# Residue replacements in a nanobody against an Escherichia coli effector

The target is a non-LEE-encoded type III secreted effector from Escherichia coli.

Target sequence: MENNHPLCVTRFLSKLNGIAFKYKLSKANIMDLLKGATALGTPALYIAMSKGNEDVVLSYISTLGAFAKKHSFSQHQLFTLLAAKNHDNMSAVHIAIHHKHYKTVETYYAAINAISQSLSFSADEIKTYL

Starting nanobody: QVQLQESGGGTVQPGGSLKLSCSAAPERMSSIIYMGWFRQAPGQEREFVAGIFLGNGNTYYADSVKGRFTISRDNAMNAVYLQMNSVKAEDTAVYYCAAFVLVTSGSSLPLSVYWGQGTQVTVSS

Predicted complex (target, then binder):
């Protein structure tokens, strides 16, 4: 079975974007669908961080940034999704640190900084929410 | 550049308690997003023990220390602590403090990891 491959994540978000447009889903509906992307509510970003898959992390965050811009997500809404906690409230950043995926943690924060600049969000809030 | 100073290591009997400290300088605690304790026994890889996010205070623990160790912070002292209770022989290791720092440099925001020099904890009868 293929795991969190970068193309699979990108294709999922593109399909969700088409569904959101076709059915005129609210921001709250879109957030609920993103939060429930896995069978147990474990976000795809959490899984990629846990496995140390830098390419998937970068692809997911970049695509989510474009998605958030298109749907006018607030910084808080976007950062809630980027926190990417599992069903036990385990932080995606922490699980990556636990598994010694330090380069993946670096990629995570660098990607969030890049999309924050693109969305004209303050980088100061990265520490507060993530 | 962040310099981490660990202290509080030593010898303790099984079932006893010990408190480790780690202070960060010259970097302000506000620049550090996550601090953690790791440990390394002879012939083994360095392993995670406990961590804390400095922005929201959330804490995390390795399964082997849950319920026995507590990580905390003191913003006024620019320090984090590891309270080690009910210690076991398998807790014998060099304990390292680590700081994950977002460094603002030009147009980028790289993440840098800094390590302390380590403090020895020995659990023996």
């Amino acid at each position: 079975m293929e795991n969190n491959h970068p193309l699979c994540v990108t294709r999922f978000l593109s399909k969700l974007n088409g569904i959101a447009f076709k059915y005129k889903l609210s921001k709250a509906n879109i957030m609920d669908l993103l939060k429930g992307a896995t069978a147990l509510g474990t976000p795809a970003l959490y899984i990629a961080m846990s496995k140390g898959n830098e390419d998937v992390v970068l692809s997911y965050i970049s695509t989510l940034g474009a998605f958030a811009k298109k749907h006018s997500f607030s910084q808080h809404q976007l950062f809630t999704l980027l926190a990417a906690k599992n069903h036990d409230n385990m932080s995606a950043v922490h699980i990556a640190i636990h598994h010694k995926h330090y380069k993946t943690v670096e990629t995570y924060y660098a990607a969030i900084n890049a999309i924050s600049q693109s969305l004209s969000f303050s980088a100061d809030e990265i520490k507060t929410y993530l | 550049q962040v310099q981490l100073q660990e202290s509080g290591g030593g010898t303790v009997q099984p079932g006893g308690s010990l408190k480790l400290s780690c202070s960060a300088a010259p970097e302000r605690m506000s620049s550090i997003i996550y601090m953690g304790w790791f440990r390394q026994a002879p012939g083994q890889e360095r392993e995670f023990v406990a961590g804390i996010f400095l922005g929201n205070g959330n804490t995390y623990y390795a399964d082997s220390v849950k319920g026995r160790f507590t990580i905390s912070r003191d913003n006024a002292m620019n320090a984090v602590y590891l309270q080690m209770n009910s210690v076991k022989a398998e807790d014998t290791a060099v304990y390292y403090c680590a700081a994950f720092v977002l460094v603002t440099s030009g147009s980028s925001l790289p993440l840098s990891v800094y390590w302390g020099q380590g403090t020895q904890v020995t659990v023996s009868s």

All structures and binding outcomes here are computer predictions, not measurements.

## I33M and S108T

The starting nanobody is the first template. Its Ile33, in CDR1, rests against target Tyr109 and Lys127, while Ser108, in CDR3, grazes target Asn113. With I33M and S108T, the binder is predicted to bind much less tightly. No reliable pose emerges. Flexible methionine may fit less well than branched isoleucine, but the two replacements cannot be separated.

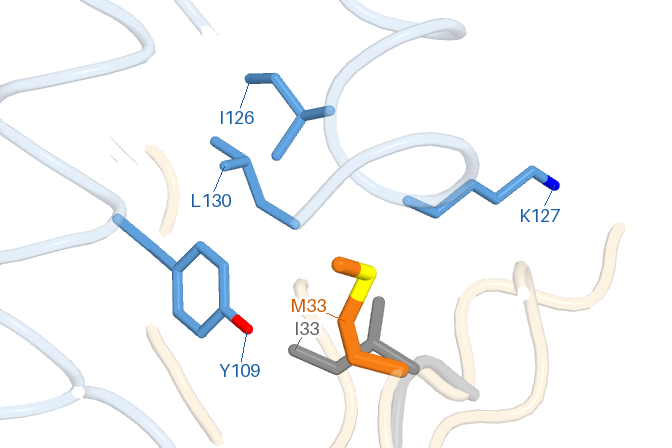
I33M near target Tyr109 and Lys127, with the old side chain in gray, the new one in orange and target residues in blue. Here and below, any dashes link polar atoms that lie close in one sampled model; the description keeps to bonds found in a majority of the models.

## F53W and L54G

In CDR2, Phe53 lies against target Val93, His94 and Leu130, whereas Leu54 has no lasting contact. Together, F53W and L54G appear highly detrimental to predicted binding, leaving the binder's placement uncertain. Tryptophan could be too bulky for the site, or glycine could loosen the loop.

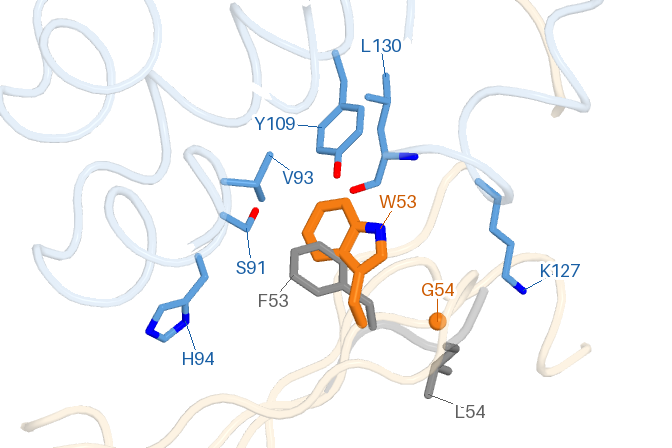
F53W and L54G, overlaid on the template's pose, with target Val93, His94 and Leu130.

## Y60K and S107K

Tyr60 of CDR2 covers target Met90, Ser91 and His94, and Ser107 of CDR3 brushes target Asn113 and Gln117. Making both lysine is likely a major setback for modelled affinity. The new contacts are unresolved, though losing the broad tyrosine ring is a plausible cause.

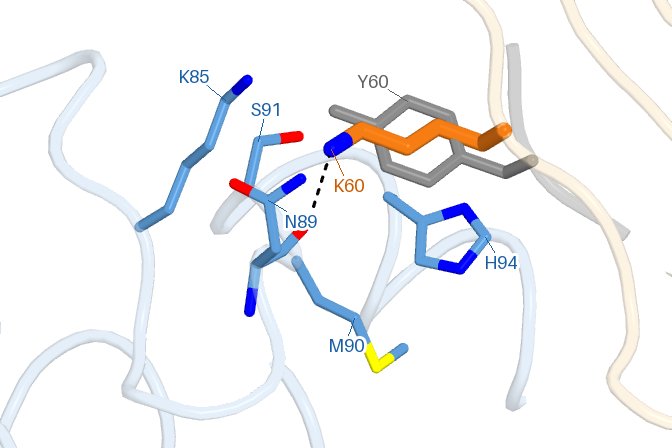
Y60K beside target Met90, Ser91 and His94.

## Y34S and S107G

Tyr34 of CDR1 hydrogen-bonds to target His94 and leans on Ile97, while binder Ser107 sits at the rim. With Y34S and S107G, the expected binding is far weaker, and the complex has no dependable arrangement. Serine keeps a hydroxyl but probably lacks the reach of tyrosine. The glycine may contribute too.

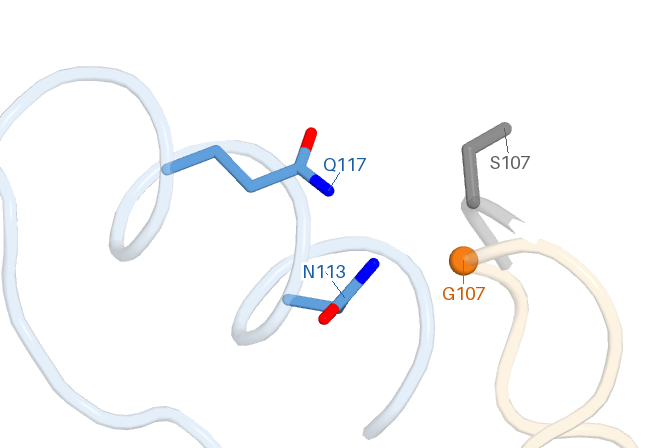
S107G near target Asn113 and Gln117.

## S31R

Ser31 of CDR1 makes only glancing contact with target Lys127. S31R appears detrimental to computed binding. The arginine cannot be placed with confidence, but a long, positive side chain near that lysine could bring repulsion or crowding.

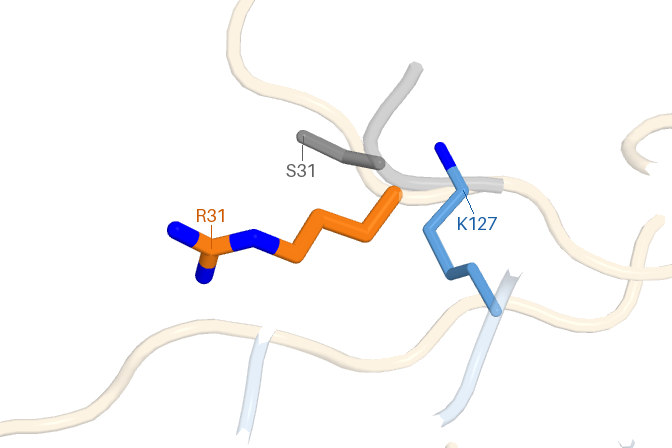
S31R next to target Lys127.

## I33W

This candidate changes only binder Ile33, which meets target Tyr109 and Lys127. I33W is predicted to be a large setback, and no trustworthy pose results. Hydrophobic character alone seems insufficient here: the space that holds isoleucine may not accommodate a wide, rigid indole.

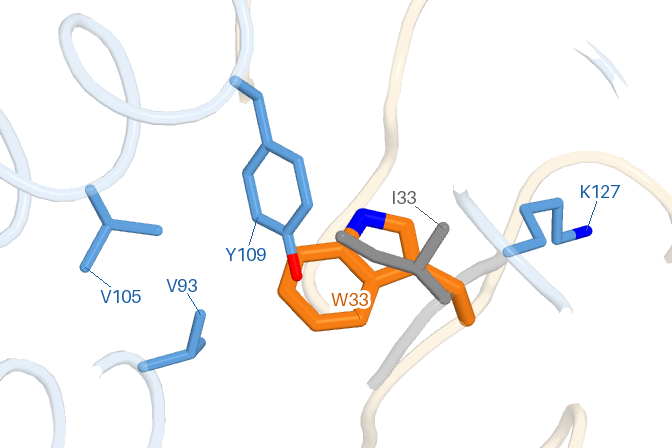
I33W among target Val93, Val105, Tyr109 and Lys127.

## L111I

Leu111 of CDR3 nestles against Val105 and Glu106 on a target helix. With L111I, modelled binding is much weaker, and the new contacts cannot be assigned. The two side chains are isomers, so shape is the likely issue. Isoleucine branches closer to the backbone, which could disturb the packing or the loop's conformation.

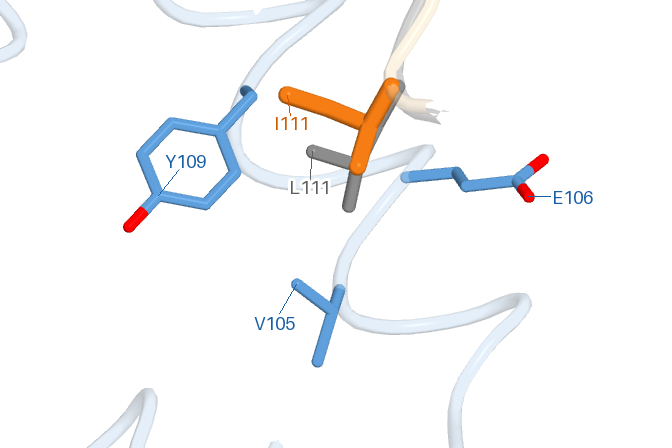
L111I beside target Val105, Glu106 and Tyr109.

## Y60L and F100T

Binder Tyr60 contacts target Met90, Ser91 and His94, and Phe100 of CDR3 presses on target Ile97 and Tyr102. The pair Y60L and F100T appears severely detrimental to predicted binding and yields no convincing complex. Removing both rings probably strips packing from two patches, though each replacement's share is unknown.

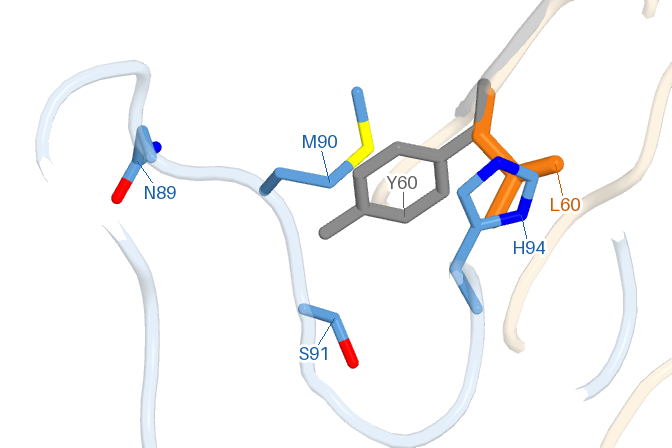
Y60L, overlaid on the template's pose, with target Met90, Ser91 and His94.

## Y34R

Here binder Tyr34, the partner of target His94 and Ile97, changes alone. Y34R is likely a major setback for computed affinity, with the pose left in doubt. Arginine offers length and hydrogen bonding, yet its charged tip is presumably a poor substitute for a neutral ring against isoleucine.

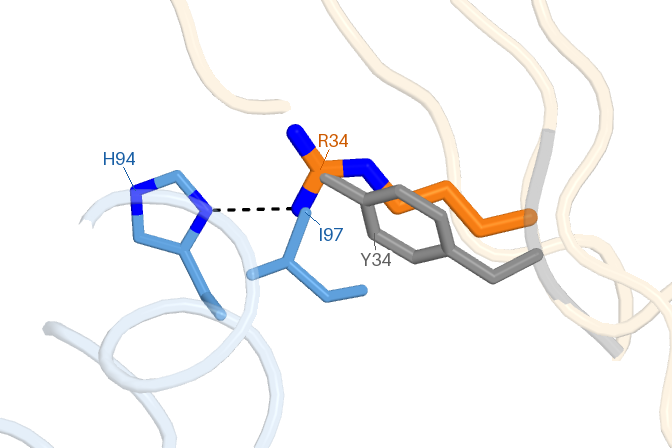
Y34R near target His94 and Ile97.

## S30I and I33V

In CDR1, Ser30 skims target Lys127, and Ile33 sits against that lysine and target Tyr109. With S30I and I33V, the binder is expected to bind less tightly, and its position is unsettled. Valine may underfill a site suited to isoleucine. A need for that particular shape would also fit the methionine and tryptophan candidates, although S30I could be responsible here.

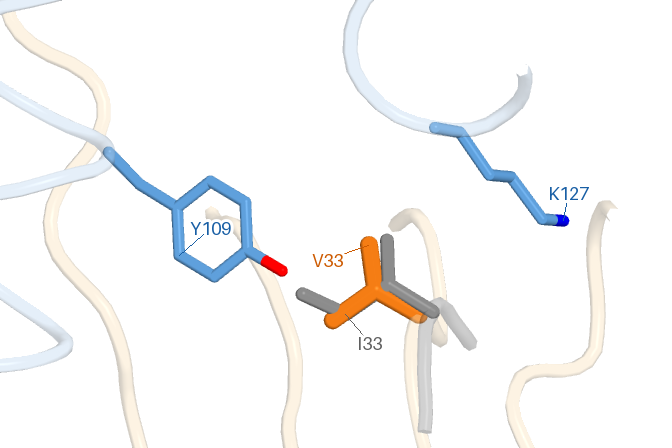
I33V beside target Tyr109 and Lys127.

## N56T and N58S

Asn56 and Asn58 of CDR2 lightly touch target Thr128 and Lys85, respectively. N56T with N58S appears inconsequential for predicted binding, so the starting nanobody remains the template.

Thr56 grazes target Thr128 and Tyr129, while Ser58 has no persistent partner. Elsewhere, binder Leu102 gains contact with target Lys127, and binder Phe53 loses target Leu130. The two asparagines probably contribute little.

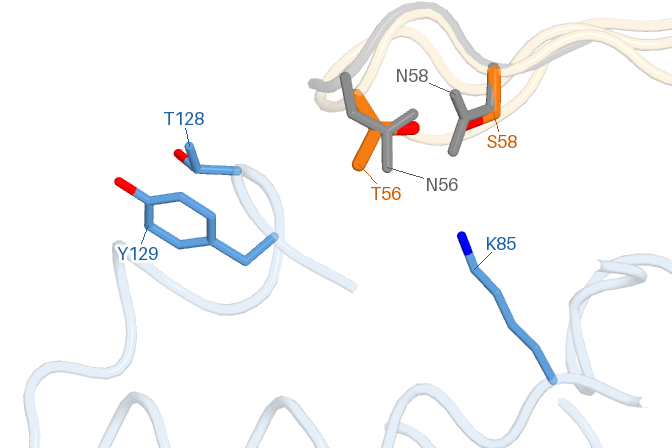
N56T and N58S with target Lys85, Thr128 and Tyr129.

## G55D

Gly55 of CDR2 just reaches target Lys127. G55D is predicted to be a severe setback. Aspartate might seem a natural partner for lysine, but no reliable structure supports that pairing. The loop may need glycine's backbone freedom, or there may be no room for a side chain.

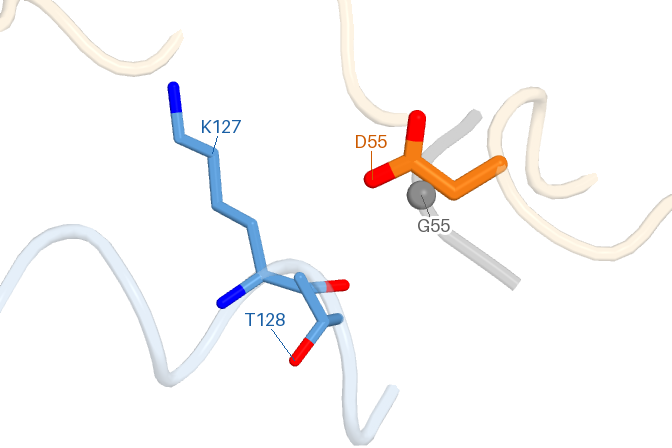
G55D near target Lys127 and Thr128.

## S105R and S112R

Neither Ser105 nor Ser112, both in CDR3, keeps in contact with the target. With S105R and S112R, the binder is predicted to bind more tightly, and this candidate becomes the template.

Arg112 brushes target Glu106, while Arg105 finds no regular partner. Binder Leu102 gains packing against target Lys127, and binder Tyr60 loses target Ser91. Attraction to the negative glutamate is a plausible reason for the gain, but neither arginine can be credited alone.

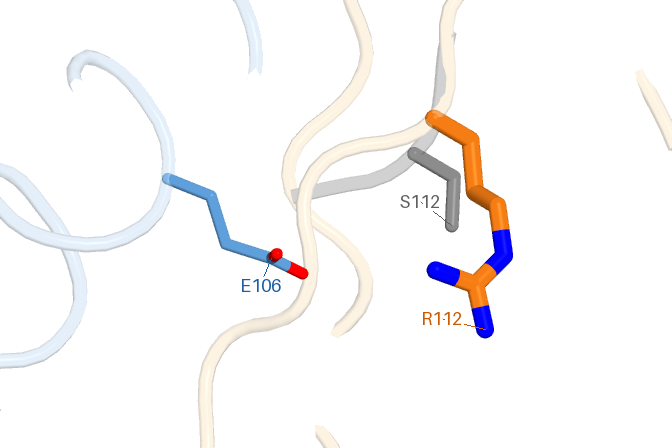
S112R next to target Glu106.

## Y60N

In the new template, Tyr60 rests on target Met90 and His94. Y60N appears strongly detrimental to modelled binding, and no clear pose remains. This single replacement isolates the position, suggesting that the aromatic surface matters. The earlier lysine and leucine candidates, which also lack the ring, agree with that reading.

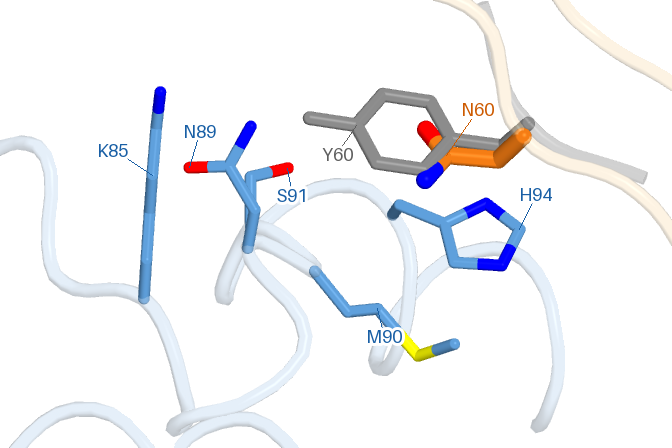
Y60N beside target Met90, Ser91 and His94.

## P110R

Pro110 of CDR3 has marginal contact with target Glu106. P110R is likely an improvement in predicted affinity, and it joins S105R and S112R in the template. Arg110 touches that glutamate just as lightly, so the contacts do not explain the gain. Longer-range charge attraction or a less constrained backbone could be involved.

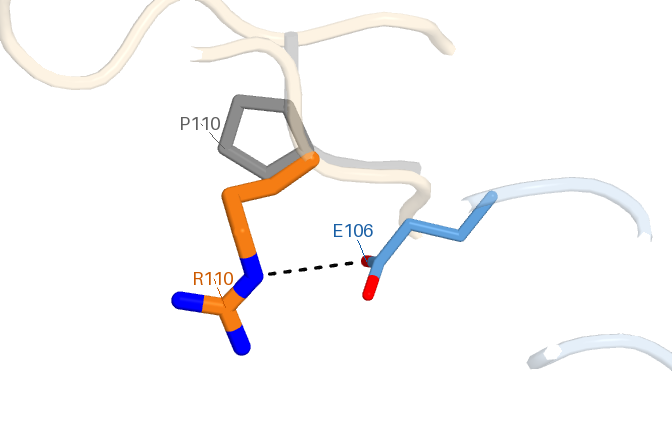
P110R near target Glu106.

## S31G and S107R

Binder Ser31 skims target Lys127, and binder Ser107 grazes target Asn113 and Gln117. With S31G and S107R, the binder is expected to bind about as tightly, so neither is carried forward.

Gly31 keeps the light contact. Arg107 forms backbone hydrogen bonds with target Asn113 and Gln117 and also hydrogen-bonds separately to the latter. Such bonds may merely replace bonds to water, or the glycine may offset a benefit.

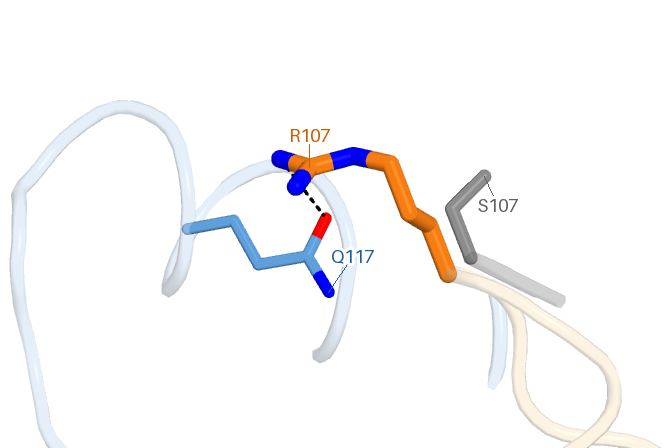
S107R beside target Gln117.

## V103I and V113I

In CDR3, Val103 has no sustained target contact, while Val113 lies against target Tyr102. Changing both to isoleucine is likely a wash for computed binding, and the template stands. Ile103 still lacks a partner, Ile113 keeps the tyrosine contact, and binder Leu109 gains packing on target Ala110. The extra bulk seems tolerated without being useful.

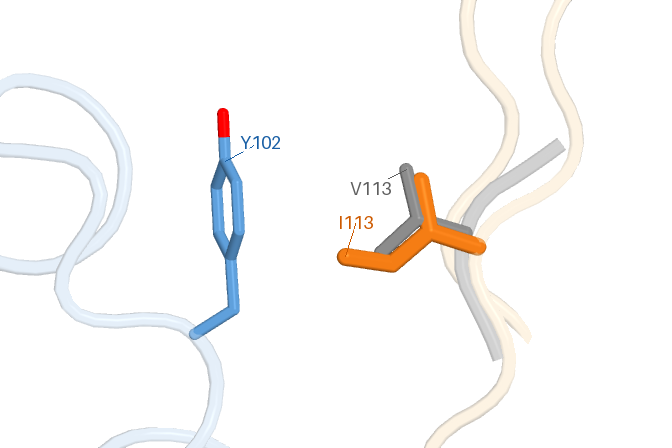
V113I against target Tyr102.

## The resulting design

The best design carries S105R, P110R and S112R, all in CDR3. It is predicted to bind far better than the starting nanobody, with a confidently modelled interface.

Final sequence: QVQLQESGGGTVQPGGSLKLSCSAAPERMSSIIYMGWFRQAPGQEREFVAGIFLGNGNTYYADSVKGRFTISRDNAMNAVYLQMNSVKAEDTAVYYCAAFVLVTRGSSLRLRVYWGQGTQVTVSS

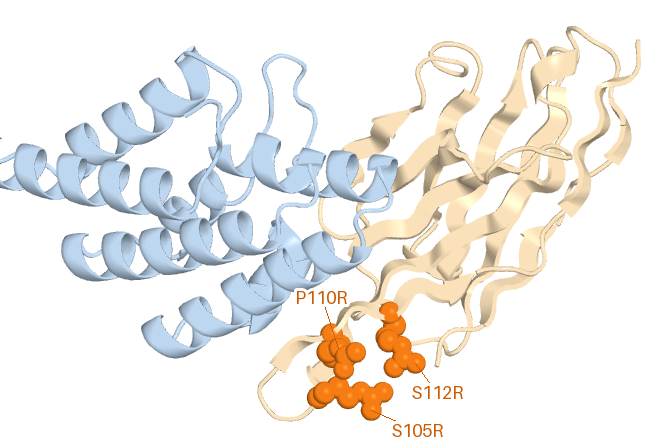
The whole final complex, with the target in pale blue, the binder in pale orange and the side chains of S105R, P110R and S112R as orange spheres.

## What this target wants from a binder

The predictions favor an aromatic core around target His94 and Ile97, supplied by binder Tyr34, Phe48, Phe53, Tyr60 and Phe100. Single replacements support keeping both tyrosines. Phe53 and Phe100 change only in paired replacements, and Phe48 is untested. Also untested are framework Glu45 and Arg46, which hold target Lys100 through a salt bridge and a backbone hydrogen bond, respectively.

Beside that core, the models favor closely fitted aliphatic side chains: binder Ile33 against target Tyr109 and Lys127, and binder Leu111 against target Tyr102, Val105 and Glu106. The binder's Leu102, Leu109 and Val113 extend this packing. Predicted gains come from arginines at loosely engaged CDR3 positions, with Arg110 and Arg112 lying near target Glu106.

The predictions argue against removing the core rings, reshaping binder Ile33 or Leu111, or introducing Arg31 or Asp55 near target Lys127. They favor preserving the packed center and adding positive charge along its CDR3 edge.